The target was an RNA polymerase alpha subunit C-terminal domain-containing protein from Bacteroidota.

Target sequence: MQDPEYILQLGLAELTASDLFKNTALAMGFENLGEMLQVKIIEMQNLEGFTFRWLEDYMQVLERYGLLDRV

Starting nanobody, numbered sequentially rather than by an antibody scheme: QVQLVESGGGLVQTGDSLRLSCAASGRTSSLEAMGWFRQAPGKERELVAAIIFGFPKNYYADFAKGRFTISRDNAKNMLYLRMSSLKPEDTAVYYCAAVKNILGVFLPRYYDYWGQGTQVTVSS

None of these binders was made or assayed, so all structures and binding effects are predictions.

## Step 1: Phe106Tyr

The binder's Phe106, in CDR3, rested against Leu55, Glu56 and Met59 on a target helix. Replacing it with tyrosine was predicted to weaken binding, so the starting design remained the incumbent, the best so far. The variant could not be placed reliably on the target. One possible reason for the loss is that the added hydroxyl was costly to bury against a partly nonpolar surface.

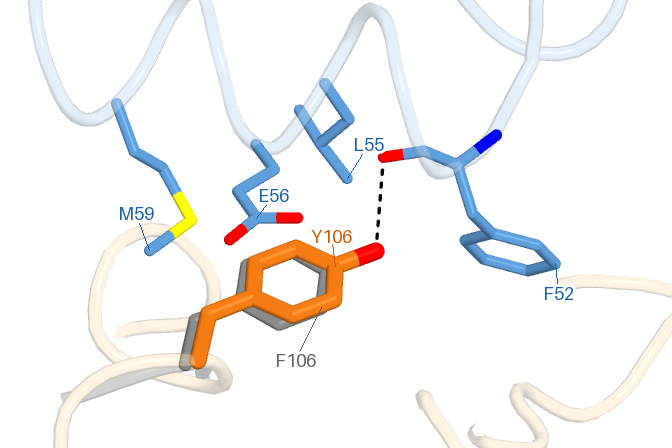
Phe106Tyr, with the old side chain in gray, the new one in orange, and target residues Phe52, Leu55, Glu56 and Met59 in blue. Only one of the repeated predictions is pictured each time, with dashes for its possible hydrogen bonds; the text goes by what most predictions agree on, which may be fewer bonds.

## Step 2: Asn58Pro

In the binder's CDR2, Asn58 only grazed the target's Phe52. Proline left predicted binding about the same and was not kept. The variant's position on the target was uncertain, so no contacts could explain the result.

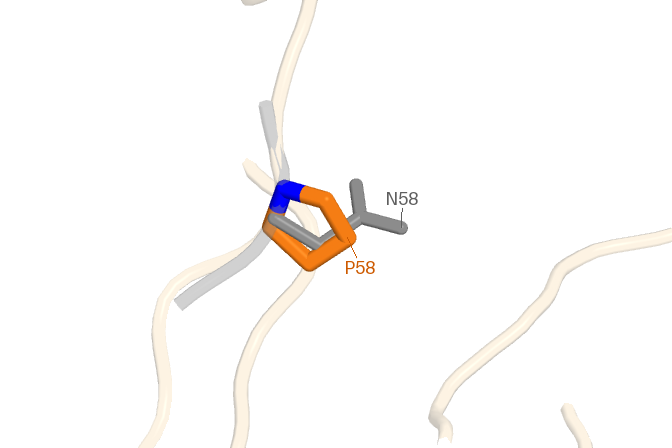
Asn58Pro, with no target residue near enough to be drawn.

## Step 3: Leu107Ile

Leu107, in CDR3, lay against the target's Met59. With isoleucine there, the modelled interaction was essentially unchanged, and leucine stayed. Isoleucine merely brushed the target's Glu63 and Leu68, which suggests that leucine's contact with Met59 had been worth little.

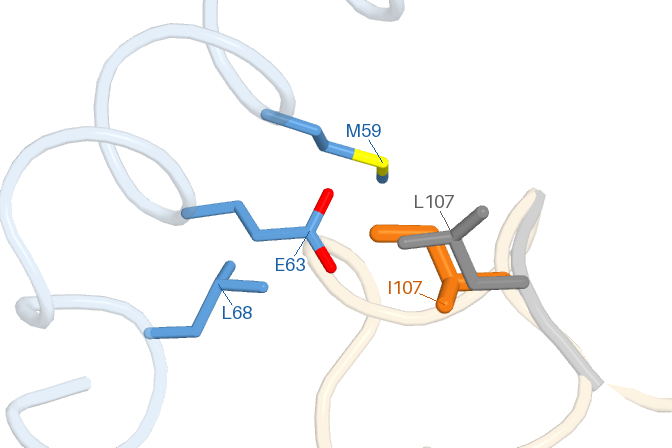
Leu107Ile beside target residues Met59, Glu63 and Leu68.

## Step 4: Pro56Arg

Pro56, in CDR2, made only glancing contact with the target's Gln45. Its replacement by arginine was predicted to strengthen binding greatly, and this design became the incumbent.

Arg56 lay against Gln45, hydrogen-bonded to it through its own backbone, and also bonded to the backbone of Gln45 and to the target's Asn46. Proline lacks a backbone NH and restricts the shape of a loop, so the gain may have come from both a freer backbone and a long polar side chain. Elsewhere, the binder's Phe55 reached the target's Leu55, and its Leu103 and Val105 reached Met59. Leu103 lost contact with the target's Tyr58, as did Leu107 with Met59.

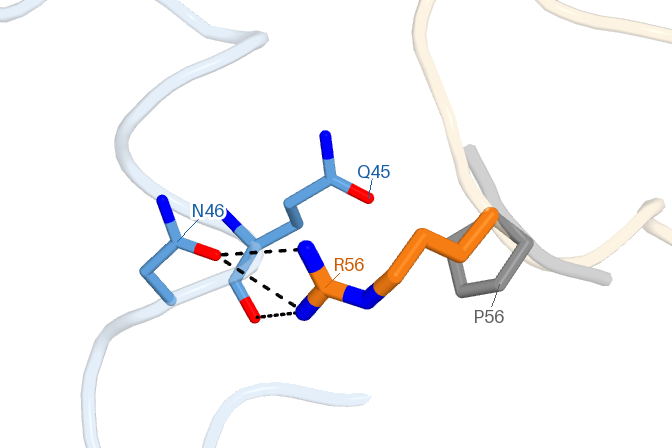
Pro56Arg with target residues Gln45 and Asn46.

## Step 5: Ile102Val

Ile102, in CDR3, packed against the target's Ile41. Shortening it to valine made no appreciable difference to predicted binding, and the incumbent stood. Valine still met Ile41, while the binder's Asn101 gained a hydrogen bond to the target backbone at Leu68. A slightly smaller branched side chain apparently did the same job.

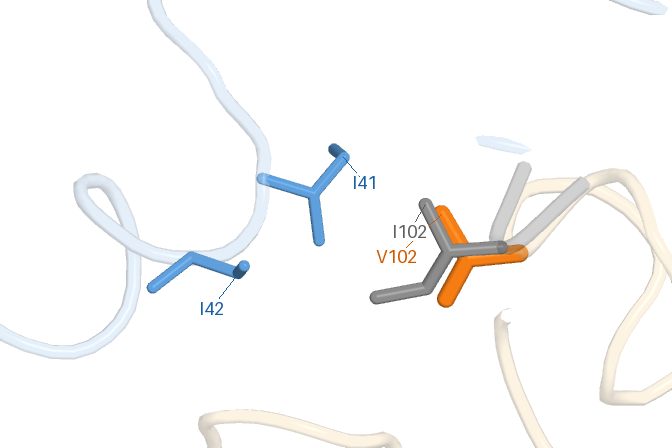
Ile102Val near target residues Ile41 and Ile42.

## Step 6: Gly54Ala

The backbone of Gly54, in CDR2, hydrogen-bonded to the target's Gln45. The modelled interaction got weaker with alanine, so glycine was retained. Ala54 kept that bond and added contact with the target's Ile42, but the binder's Arg56 lost its bond to the Gln45 backbone. Making room for even a methyl group may have shifted the loop at a cost that outweighed the new contact.

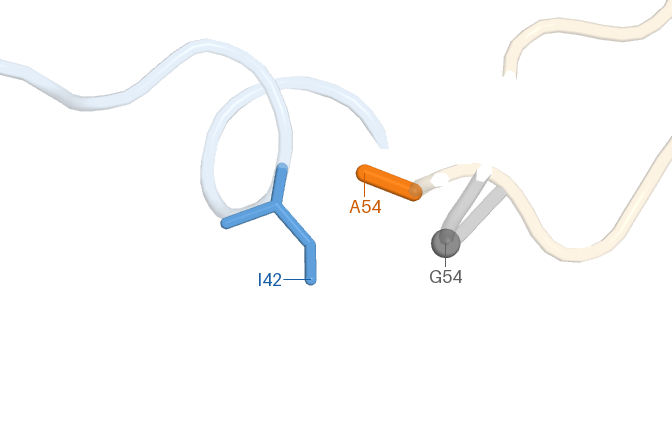
Gly54Ala next to target residue Ile42.

## Step 7: Arg109Gly

Arg109, in CDR3, formed a salt bridge with the target's Glu63. Predicted binding held roughly level when glycine took its place, and the replacement was not carried forward. Gly109 had no lasting contact with the target. The bridge probably contributed little overall, as often happens when both charges could instead be satisfied by water.

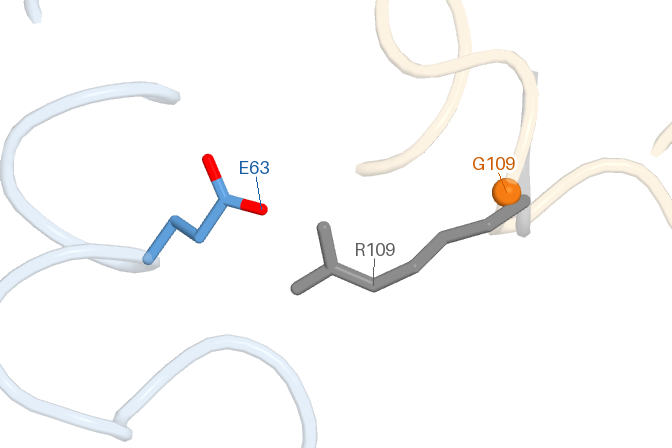
Arg109Gly with target residue Glu63.

## Step 8: Arg56Lys

The binder's Arg56, bonded to the target's Gln45 and Asn46, was exchanged for lysine. The two designs were predicted to bind about equally, so arginine stayed. Lys56 kept the bond from its own backbone to Gln45 and the bond to Asn46, but neither packed against Gln45 nor bonded to its backbone. The shared interactions were therefore likely to be the important ones.

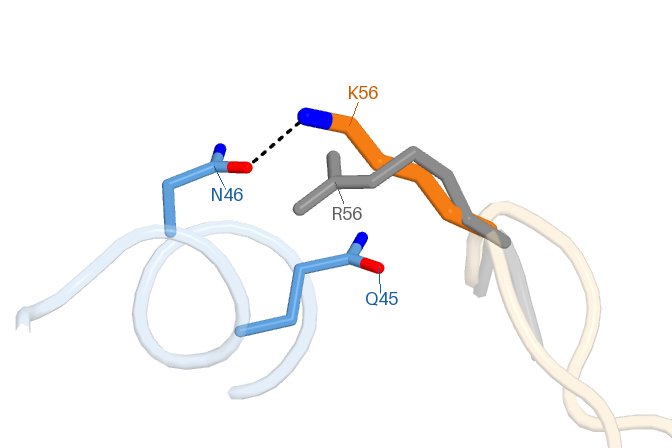
Arg56Lys beside target residues Gln45 and Asn46.

## Step 9: Leu107Asp

By now the binder's Leu107 only skimmed the target's Glu63. Aspartate had little effect on the modelled interaction and was not adopted. It put a negative charge near the similarly charged Glu63, while the binder's Phe106 gained contact with the target's Phe52. Tolerance of so different a residue suggests that leucine was doing little here.

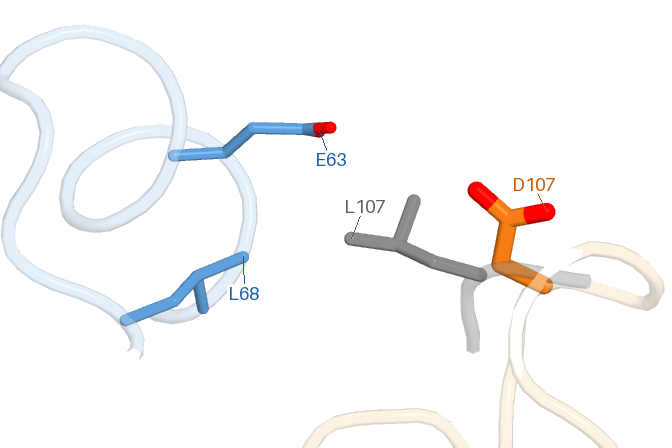
Leu107Asp with target residues Glu63 and Leu68.

## Step 10: Asn58Val

Valine replaced the binder's Asn58, at the fringe of the target's Phe52. This was predicted to weaken binding, and the incumbent stood. Valine touched Phe52 just as lightly, so the contacts did not account for the loss.

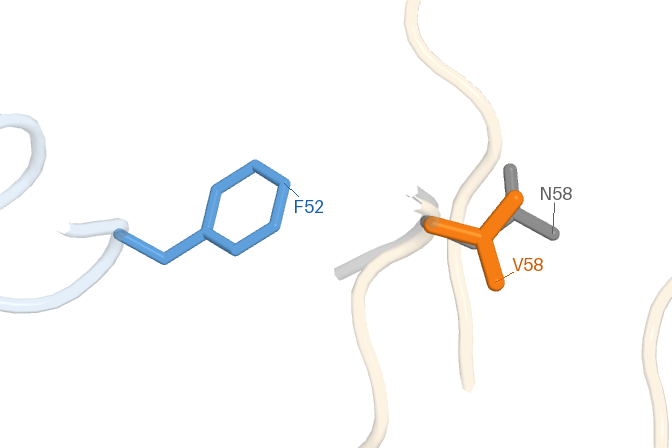
Asn58Val near target residue Phe52.

## Step 11: Arg56Gly

This replacement removed the side chain of the binder's Arg56, which engaged the target's Gln45 and Asn46. The modelled interaction got weaker, and arginine was retained. Only the bond from the binder's backbone to Gln45 survived. Taken with the lysine result, this implies that relief from proline's constraints was not the whole benefit, and that a side chain able to reach Asn46 also mattered.

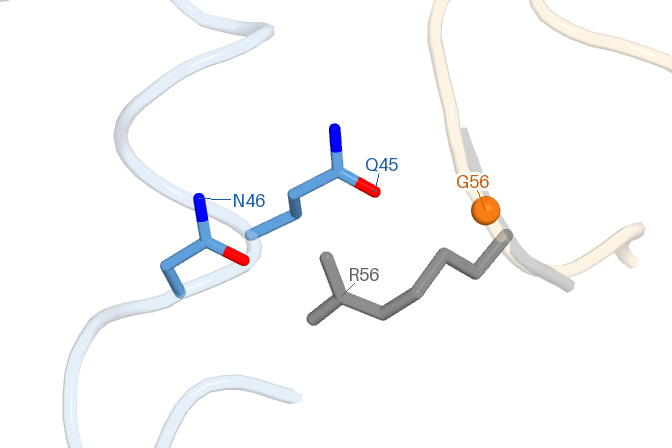
Arg56Gly with target residues Gln45 and Asn46.

## Step 12: Leu103Arg

Leu103, in CDR3, sat among the target's nonpolar Ile41, Met59, Leu68 and Val71. Arginine there was predicted to strengthen binding, and it joined Arg56 in a new incumbent.

Arg103 lay along the target's Leu68, Asp69 and Val71 and hydrogen-bonded to the Asp69 backbone. The position no longer met Ile41 or Met59, and the binder's Val105 also lost Met59. Arginine's hydrocarbon stem plausibly preserved some packing, while its positive tip suited the acidic end of the target chain.

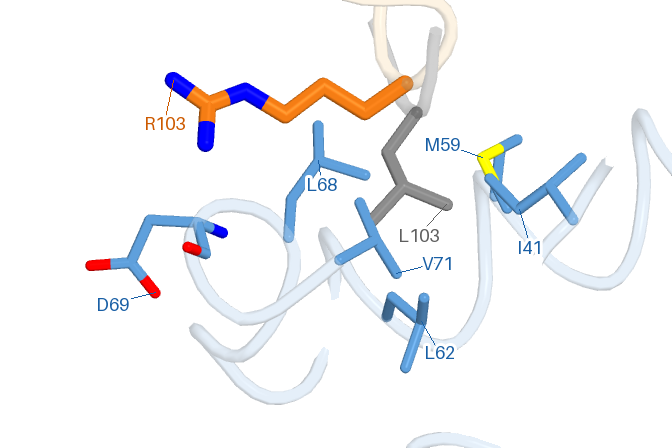
Leu103Arg among target residues Ile41, Met59, Leu62, Leu68, Asp69 and Val71.

## Step 13: Gly54Met

Methionine was placed at the binder's Gly54, whose backbone bonded to the target's Gln45. Predicted binding became much weaker, and glycine stayed. No dependable bound arrangement emerged, but the result agreed with that for alanine. There was probably little room for a side chain near the target's Ile42.

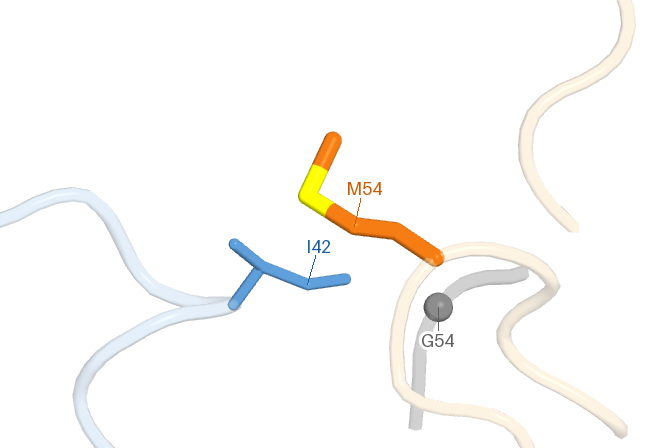
Gly54Met, laid onto the incumbent's pose, with target residue Ile42.

## Step 14: Asn58Leu

The binder's Asn58, still in faint contact with the target's Phe52, was changed to leucine. The result was a weaker modelled interaction, and the replacement was dropped. Leucine also just grazed Phe52, leaving the loss unexplained by contacts. Like valine, it may have suited the local loop shape less well than asparagine or proline.

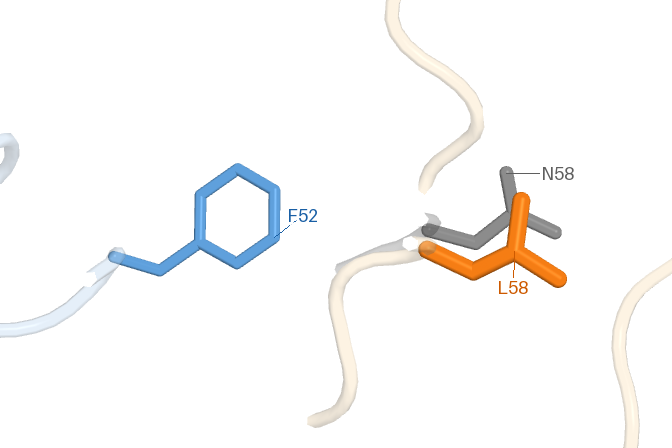
Asn58Leu beside target residue Phe52.

## Step 15: Phe106Asn

The ring of the binder's Phe106 covered the target's Leu55, Glu56 and Met59. Asparagine in its place was predicted to weaken binding severely, so the incumbent stood.

Asn106 touched only Glu56. The binder's Phe55 also lost the target's Leu55, and Arg103 lost its packing against Asp69 and Val71, although the binder's Tyr59 gained a hydrogen bond to Glu56. Since tyrosine had also fared poorly, this site seemed to need a side chain that was both large and fully nonpolar.

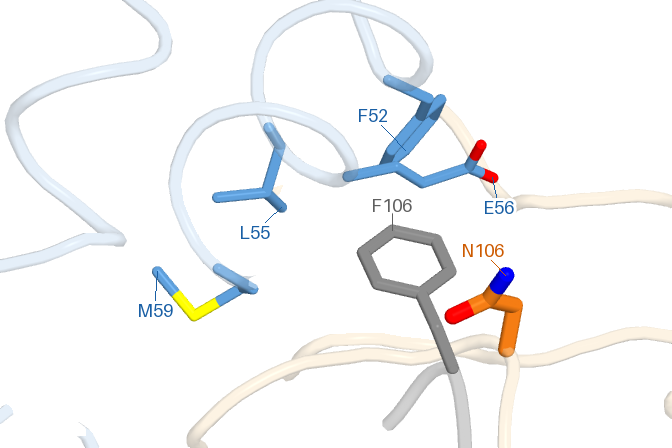
Phe106Asn with target residues Phe52, Leu55, Glu56 and Met59.

## Step 16: Asn58Pro

Proline again replaced the binder's Asn58, at the edge of the target's Phe52, now in a design carrying Arg56 and Arg103. Predicted binding hardly moved, and asparagine stayed. This time the variant could be placed, with Pro58 lightly touching Phe52. Proline's tolerance argues that valine and leucine had not suffered simply from the loss of a polar group.

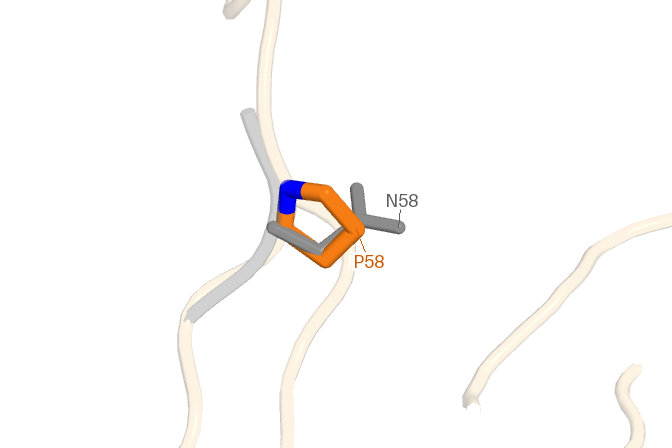
Asn58Pro in the later design, with no target residue close enough to show.

## Step 17: Leu107Phe

The binder's Leu107, which scarcely reached the target's Glu63, was replaced by phenylalanine. The modelled interaction got stronger, making this design the incumbent.

Phe107 packed against the target's Met59, Gln60, Glu63 and Leu68. The broad ring probably covered a surface that leucine, isoleucine and aspartate could not span. Elsewhere, the binder's Tyr59 gained a hydrogen bond to the target's Glu56, its Tyr110 lost one to Glu63, and its Lys65 came near the target's Arg53, another positive charge.

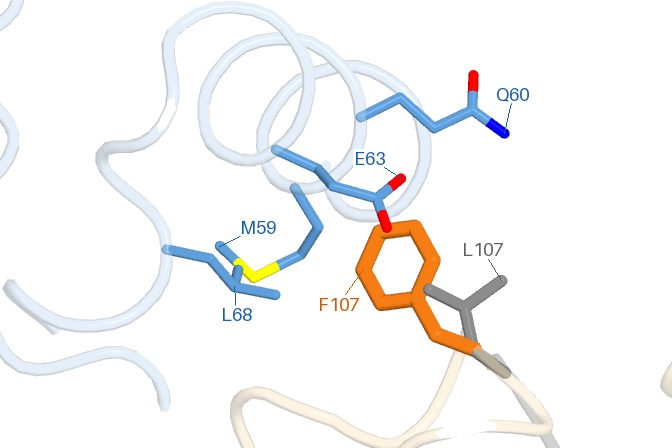
Leu107Phe with target residues Met59, Gln60, Glu63 and Leu68.

## Step 18: Ile102Gly

The binder's Ile102, resting on the target's Ile41, was cut back to glycine. Binding was predicted to weaken sharply, and isoleucine was kept. The variant had no trustworthy placement from which to read contacts. Because valine had sufficed, the likely causes were lost nonpolar packing, a more flexible CDR3, or both.

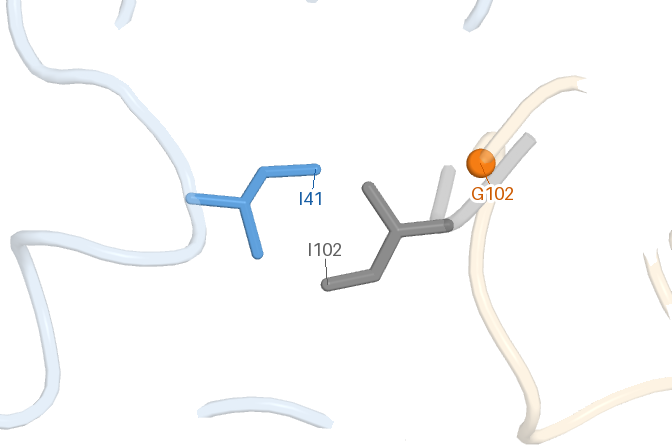
Ile102Gly, laid onto the incumbent's pose, with target residue Ile41.

## The final design and what the predictions favored

The best design carried Pro56Arg, Leu103Arg and Leu107Phe. It was predicted to bind far more strongly than the starting nanobody, and its interface was modelled with confidence.

Final sequence: QVQLVESGGGLVQTGDSLRLSCAASGRTSSLEAMGWFRQAPGKERELVAAIIFGFRKNYYADFAKGRFTISRDNAKNMLYLRMSSLKPEDTAVYYCAAVKNIRGVFFPRYYDYWGQGTQVTVSS

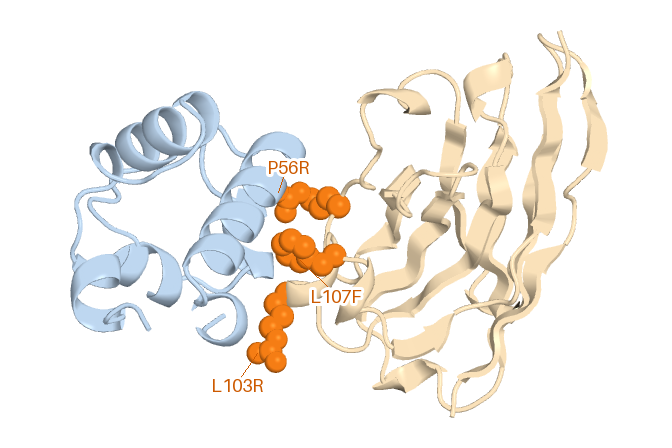
The whole final complex, with the target in pale blue, the binder in pale orange, and the side chains from Pro56Arg, Leu103Arg and Leu107Phe as orange spheres.

In CDR2, the predictions favored glycine at position 54 and a long hydrogen-bond donor, arginine or lysine, at 56, facing the target's Gln45 and Asn46. Between them, Phe55 covered the target's Ile41, Ile42, Gln45, Phe50, Phe52 and Leu55. It looked central but was never varied. Neither was the framework's Asp62, which formed a salt bridge with the target's Arg53 in the final model.

In CDR3, they favored a branched nonpolar residue at 102 against the target's Ile41, and phenylalanines at 106 and 107 along the helix bearing Met59. Arginine was preferred at 103, where it kept its packing against the target's Leu68, Asp69 and Val71 in the final model, though not its hydrogen bond.

The changes to avoid, by these predictions, were adding a side chain at binder position 54, stripping one from 56 or 102, introducing polarity at 106, and placing valine or leucine at 58. The salt bridge from position 109 appeared dispensable.